Binding a nanobody to a sorting nexin FERM domain

Charged groups are well solvated in water, so a binder that covers them must offer partners in return, while nonpolar groups call for a close fit. This site, on a sorting nexin-17/31 FERM domain-containing protein from Spiruromorpha, poses both problems: its strands and loops mix hydrophobic, acidic and basic side chains. Every structure and binding outcome here is computed rather than measured.

Target sequence: MVRVMDGYNKIVFPHCGCGNRKDGDVILEVGFSQLVIRACDYEGNLQEEELVFDWTDILEYKVVDNGATFSFEYARSQKKPKSVKLSTQFAVYMNFCFSRILEERERRAGMNFLKQNC

Starting nanobody: EVKLVESGGGLVQPGGSLRLSCAASGSISSISERGWYRQTPGKQRDLVADINVFGLTVYGDSVKGRFTISRDNTKNTVYLQMNSLKPEDTAVYYCYGQDRSNPDYWGQGTQVTVSS

Structure prediction before any mutation:
Amino acid sequence: MVRVMDGYNKIVFPHCGCGNRKDGDVILEVGFSQLVIRACDYEGNLQEEELVFDWTDILEYKVVDNGATFSFEYARSQKKPKSVKLSTQFAVYMNFCFSRILEERERRAGMNFLKQNC
Amino acid sequence: EVKLVESGGGLVQPGGSLRLSCAASGSISSISERGWYRQTPGKQRDLVADINVFGLTVYGDSVKGRFTISRDNTKNTVYLQMNSLKPEDTAVYYCYGQDRSNPDYWGQGTQVTVSS
């Protein structure tokens, strides 16, 4: 829930399980410019590792397991896509945040295309 | 600049084992995923295994249960333990590292030959 004061608003979700990770939890940060997942321990204390995604690499996203899991699939250059699965009570809200950002990014991309062609 | 160097390939009899290593040099802080693909002549590269910074792994269907990917962050090295090798595992094995902002890094490949 912490906001970045100098940039785009971010939504920081409570720490949750990630796939078959056994060394702790992760924290999903949803920003307009990019997605970030940060490693943490089971108590939410941050560690060094992170994954950073461009929204253009997100292929699919969905809620599964009766609302208990948020899943997204991302593209990798010339490799099979990979999925990230987050076990969380916030799965539906994560899905909503993805939808809102992707819709807004698509809208802005359409505006830029029209300006260039006019 | 990141460089990947494979080692550990060679000739082995069916049922044998090999351990491949992929050492990385340079700044790897932006490398989010590392792994192995293999290729036989005239075919596309097939996923063998990969692992990300969270330890999440994916295996190709034909190697699941026989191969194990692991990492040692202190040596910047990813390992592929290959057990119960079959002639079908004969291929050139390429390690890779995926950088979110740059083209992927690939090793030059190491030959694994499983033959009686």
């Amino acid at each position: 829930m912490v906001r970045v004061m100098d940039g785009y608003n971010k939504i920081v979700f409570p720490h949750c399980g990630c796939g078959n990770r056994k060394d702790g939890d992760v924290i999903l940060e949803v920003g307009f410019s990019q997605l970030v997942i940060r490693a943490c321990d089971y108590e939410g204390n941050l560690q060094e590792e992170e994954l950073v995604f461009d929204w253009t690499d997100i292929l699919e996203y969905k809620v599964v397991d009766n609302g208990a899991t948020f899943s997204f699939e991302y593209a990798r250059s010339q490799k099979k896509p990979k999925s990230v699965k987050l076990s969380t009570q916030f799965a539906v809200y994560m899905n909503f945040c993805f939808s809102r950002i992707l819709e807004e990014r698509e809208r802005r991309a359409g505006m830029n295309f029209l300006k260039q062609n006019c | 600049e990141v460089k990947l160097v494979e080692s550990g390939g060679g000739l082995v009899q069916p049922g044998g084992s090999l351990r491949l290593s992929c050492a990385a040099s340079g700044s790897i802080s932006s490398i989010s995923e590392r792994g192995w693909y293999r290729q036989t002549p005239g075919k596309q590269r097939d996923l063998v295994a990969d692992i990300n910074v969270f330890g999440l792994t994916v295996y190709g269907d034909s190697v699941k249960g026989r191969f194990t990917i692991s990492r040692d962050n202190t040596k910047n090295t990813v390992y592929l333990q290959m057990n119960s090798l079959k002639p079908e595992d004969t291929a050139v094995y390429y390690c890779y590292g995926q950088d979110r902002s740059n083209p992927d890094y690939w090793g030059q490949g190491t030959q694994v030959t499983v033959s009686s």

Numbering runs sequentially along each chain, without an antibody scheme. Each design mutates the incumbent, the best binder so far.

Design 1. E33P and F54V alter CDR1 and CDR2. Binder Glu33 forms salt bridges with target Arg76 and Lys82, while Phe54 nestles among target residues including Val26, Ile37, Ala39 and Leu51. Against the incumbent, the pair is predicted to leave a far poorer binder. No reliable pose emerges; the lost charge, the smaller hydrophobic group or both may be responsible.

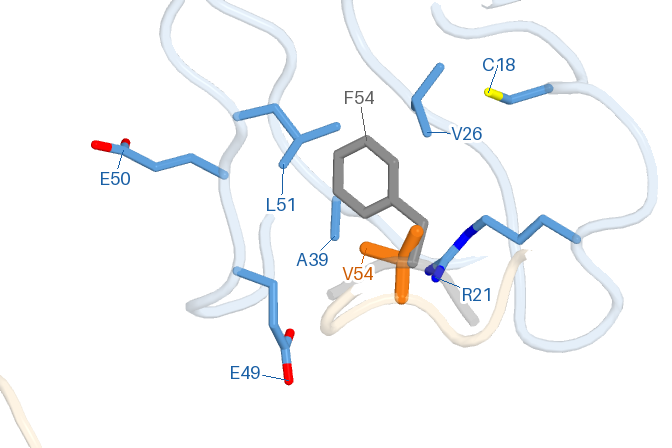
F54V overlaid on the earlier pose near target Val26, Ala39 and Leu51, with the old side chain gray, the new one orange and target residues blue. Dashes in these pictures mark polar contacts in a single prediction; the description keeps to bonds found in a majority of the models.

Design 2. S32Q changes a CDR1 serine that grazes target Leu51, and V58S a CDR2 valine resting against target Lys82. In the model, the pair appears to boost binding and becomes the incumbent. Gln32 lies against Leu51 and hydrogen-bonds to the target's Val52 backbone, Ser58 only brushes Arg76 and Lys82, and binder Glu33 loses a hydrogen bond to target Tyr74. Glutamine's longer reach plausibly helps, though neither mutation is tested alone.

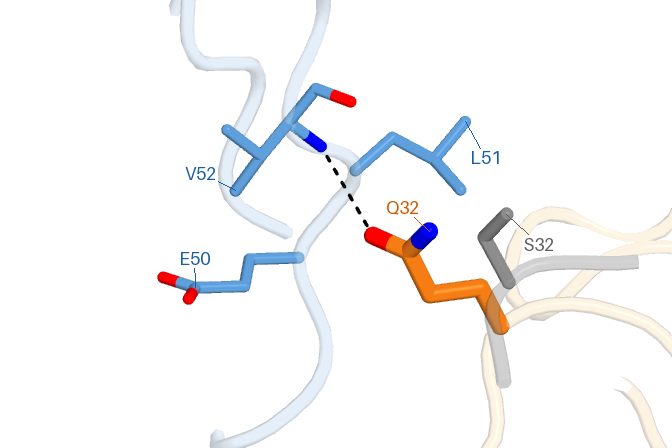
S32Q beside target Glu50, Leu51 and Val52.

Design 3. N52E replaces a CDR2 asparagine touching target Leu51, and R100K a CDR3 arginine that contacts target Val52 and pairs with Glu50. This form is predicted to grip the target less tightly. Glu52 gains a salt bridge to target Lys82 and a hydrogen bond to Tyr74, but Lys100 makes no lasting contact and Gln32 loses its bond to the target backbone. The losses may outweigh the gains.

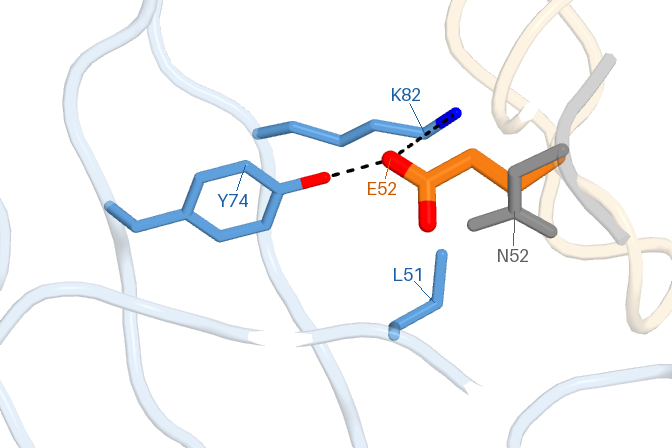
N52E with target Leu51, Tyr74 and Lys82.

Design 4. L56S shortens a CDR2 residue whose backbone hydrogen-bonds to target Lys82. With this mutation, the complex is expected to form more readily, and the design becomes the incumbent. The backbone bond persists, binder Phe54 trades contact with target Glu49 for Cys18, and framework Asn73 gains a hydrogen bond to target Asp23. A small polar side chain may let the loop settle more favorably.

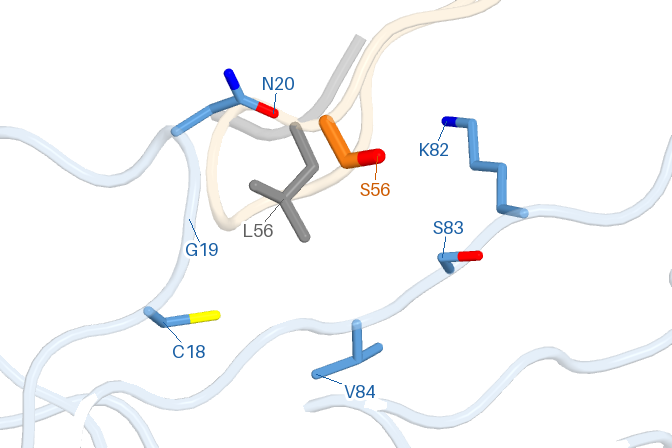
L56S near target Cys18, Lys82 and Val84.

Design 5. P103D and D104R change CDR3 residues that have no persistent target contact in the incumbent. Taken together, they appear to disfavor binding in the model. Asp103 finds no partner, and Arg104 sits near target Lys79, where like charges may repel.

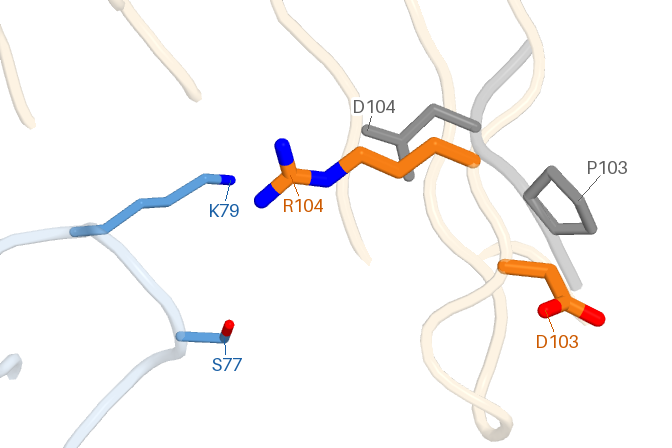
D104R and P103D near target Ser77 and Lys79.

Design 6. I31L in CDR1 and N102G in CDR3 replace residues that make no regular contact with the target. The pair is predicted to leave a poorer binder than the incumbent. Neither replacement engages the target, so the contacts offer no explanation.

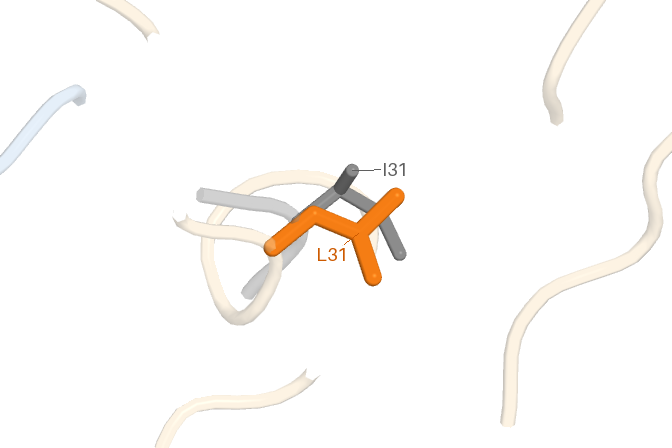
I31L, with no target residue close enough to draw.

Design 7. S101P and D104R alter CDR3 positions lacking stable target contacts. As computed, the pair appears to compromise binding. Neither new residue engages the target. Binder Ser56 gains a hydrogen bond to Lys82, but Phe54, Asn73 and Arg100 lose their respective contacts with target Cys18, Asp23 and Val52. Arg104 is not beside Lys79 this time, so an altered loop shape may matter more than direct repulsion.

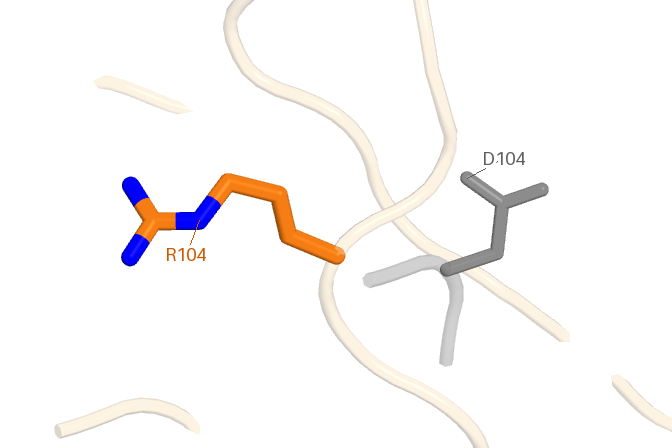
D104R, with no target residue in drawing range.

Design 8. I51V and F54Y both fall in CDR2. Ile51 skims target Lys82, while Phe54 occupies its largely hydrophobic patch and shares a backbone hydrogen bond with target Arg21. This form is predicted to grip far less tightly. It has no dependable pose. Burying tyrosine's hydroxyl could be costly, although I51V may also contribute.

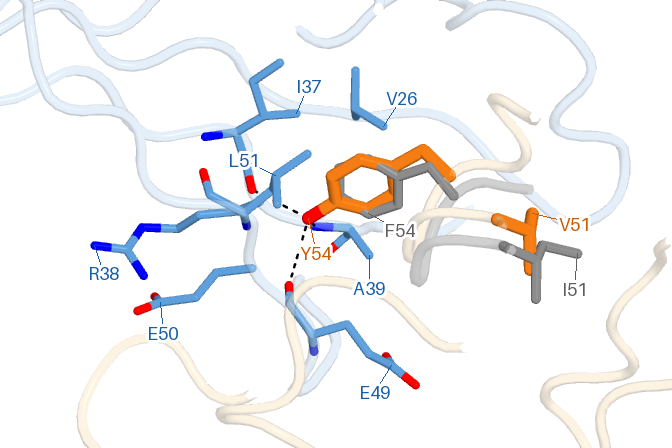
F54Y and I51V, with target Val26, Ile37, Ala39 and Leu51.

Design 9. I28V trims a CDR1 side chain with no sustained target contact. The complex is expected to form about as readily, and the incumbent stays. Val28 is equally uninvolved. Binder Asn73 loses its bond to target Asp23, suggesting that this bond contributes little.

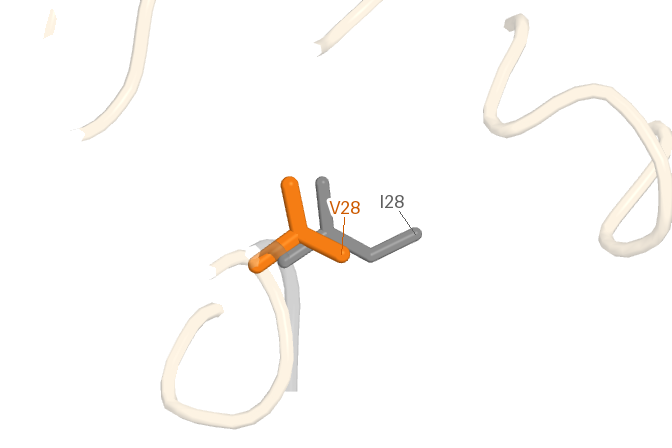
I28V, with no target residue near enough to show.

Design 10. Y59W enlarges a CDR2 residue that just reaches target Lys80. Taken on its own, it appears binding-neutral in the model and is not retained. Tryptophan makes the same glancing contact, so its extra surface probably goes unused.

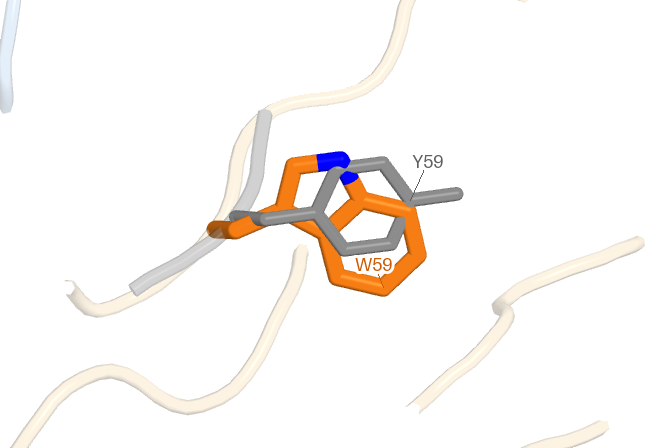
Y59W, with no target residue close enough to appear.

Design 11. E33A removes the binder's carboxylate that now pairs with target Arg76, Lys79 and Lys82, and R100L replaces the arginine lying against target Val52. The pair is predicted to leave a far poorer binder. Its placement on the target is uncertain. As in design 1, losing Glu33 is a likely cause, but a second mutation clouds the attribution.

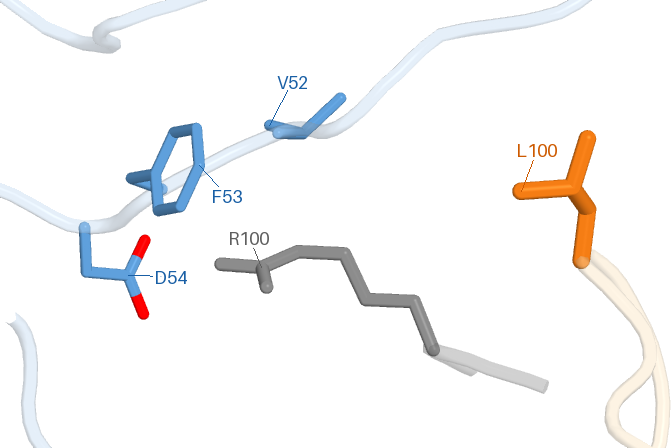
R100L overlaid on the earlier pose, near target Val52, Phe53 and Asp54.

Design 12. N52W and R100H put aromatic rings at binder positions touching target Leu51 and Val52, respectively. In the model, they appear to compromise binding severely. His100 keeps the Val52 contact, and Trp52 spreads across target Cys18, Leu51, Lys82 and Val84, hydrogen-bonding to Tyr74. However, binder Glu33 loses its salt bridge to Lys82, and Asp50 those to Arg76 and Lys82. The bulky indole probably disrupts these charge pairs at a cost that added contact cannot repay.

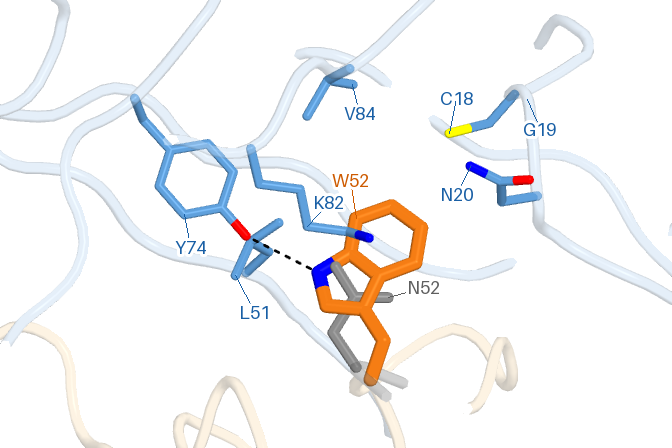
N52W among target Cys18, Leu51, Tyr74, Lys82 and Val84.

Design 13. Y96G removes a CDR3 side chain that leans on target Lys79 and hydrogen-bonds to it. This form is predicted to grip about as tightly, leaving the incumbent in place. Gly96 loses the contact, but framework Tyr37 now hydrogen-bonds to Lys79 and may compensate.

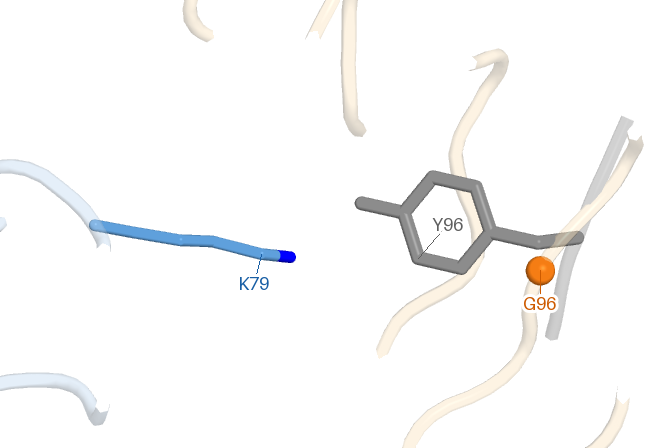
Y96G near target Lys79.

Design 14. R100K, now alone, exchanges the binder's arginine against target Val52 for another base. The complex is expected to form about as readily, so Arg100 stays. Lys100 gives up Val52 for a salt bridge to target Glu50, apparently an even trade. This casts suspicion on N52E in design 3, although the incumbent then was different.

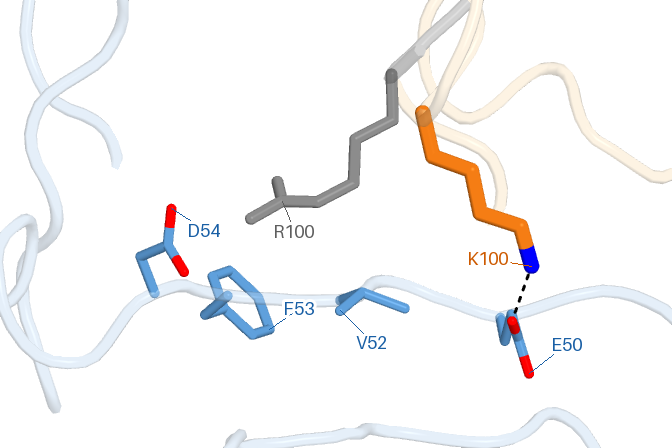
R100K beside target Glu50 and Val52.

Design 15. F54K replaces the CDR2 ring that rests against target Val26, Ile37 and Leu51, and S56Q lengthens the residue whose backbone bonds to target Lys82. Together they appear to disfavor binding strongly in the model. No trustworthy pose results. A charge is probably ill suited to the hydrophobic patch, though Gln56 may also crowd the loop.

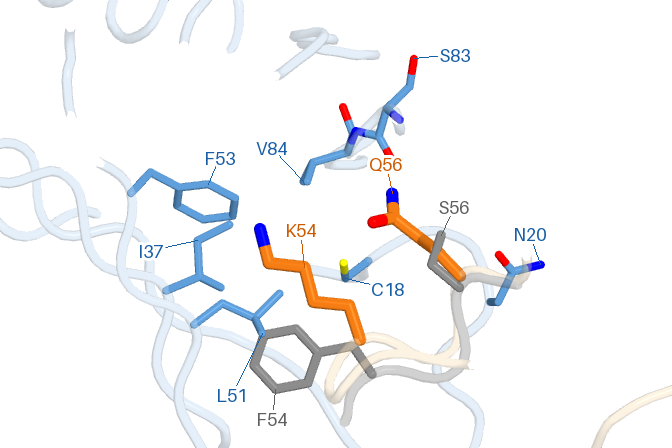
F54K and S56Q overlaid on the earlier pose, near target Cys18, Ile37, Leu51 and Val84.

Design 16. D50E adds a methylene to the CDR2 acid that pairs with target Arg76 and Lys82. It is predicted to leave a far poorer binder than the incumbent. The binder's Glu50 keeps Arg76 but switches from Lys82 to Lys79, while its Glu33 loses Lys79 and its Asn52 loses Leu51. Because the charge is unchanged, its placement is the likely problem.

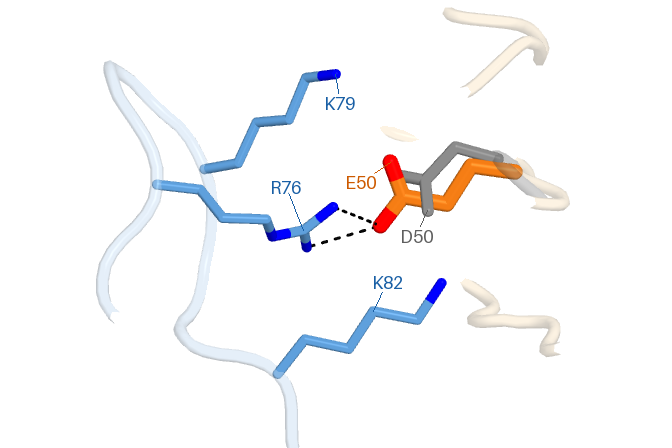
D50E with target Arg76, Lys79 and Lys82.

The best binder overall is design 4, carrying S32Q, L56S and V58S. It is predicted to bind far better than the starting nanobody, and its modelled interface is moderately confident.

Final sequence: EVKLVESGGGLVQPGGSLRLSCAASGSISSIQERGWYRQTPGKQRDLVADINVFGSTSYGDSVKGRFTISRDNTKNTVYLQMNSLKPEDTAVYYCYGQDRSNPDYWGQGTQVTVSS

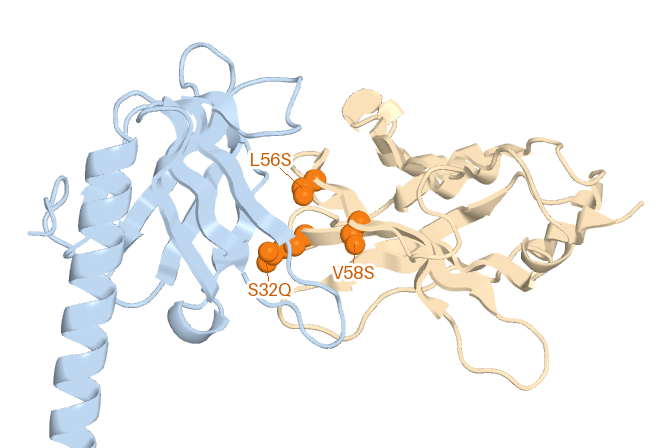
The final complex, with the target pale blue, the binder pale orange and side chains that differ from the start as orange spheres.

The predictions favor a binder with acids at positions 33 and 50, facing the target's Arg76, Lys79 and Lys82, and specifically the short aspartate at 50. They also favor phenylalanine at 54 against target Val26, Ile37, Ala39 and Leu51, although Phe54 and Glu33 are only ever changed alongside other residues. Around this core, the preferred set is a glutamine at 32 reaching the target's Val52 backbone, a modest, neutral asparagine at 52, and small serines at 56 and 58. Positions 28, 59 and 96 tolerate the mutations tried, and 100 accepts either arginine or lysine. The models argue against bulk or added charge at 52, arginine at 104, and any new contact gained at the expense of the central salt bridges.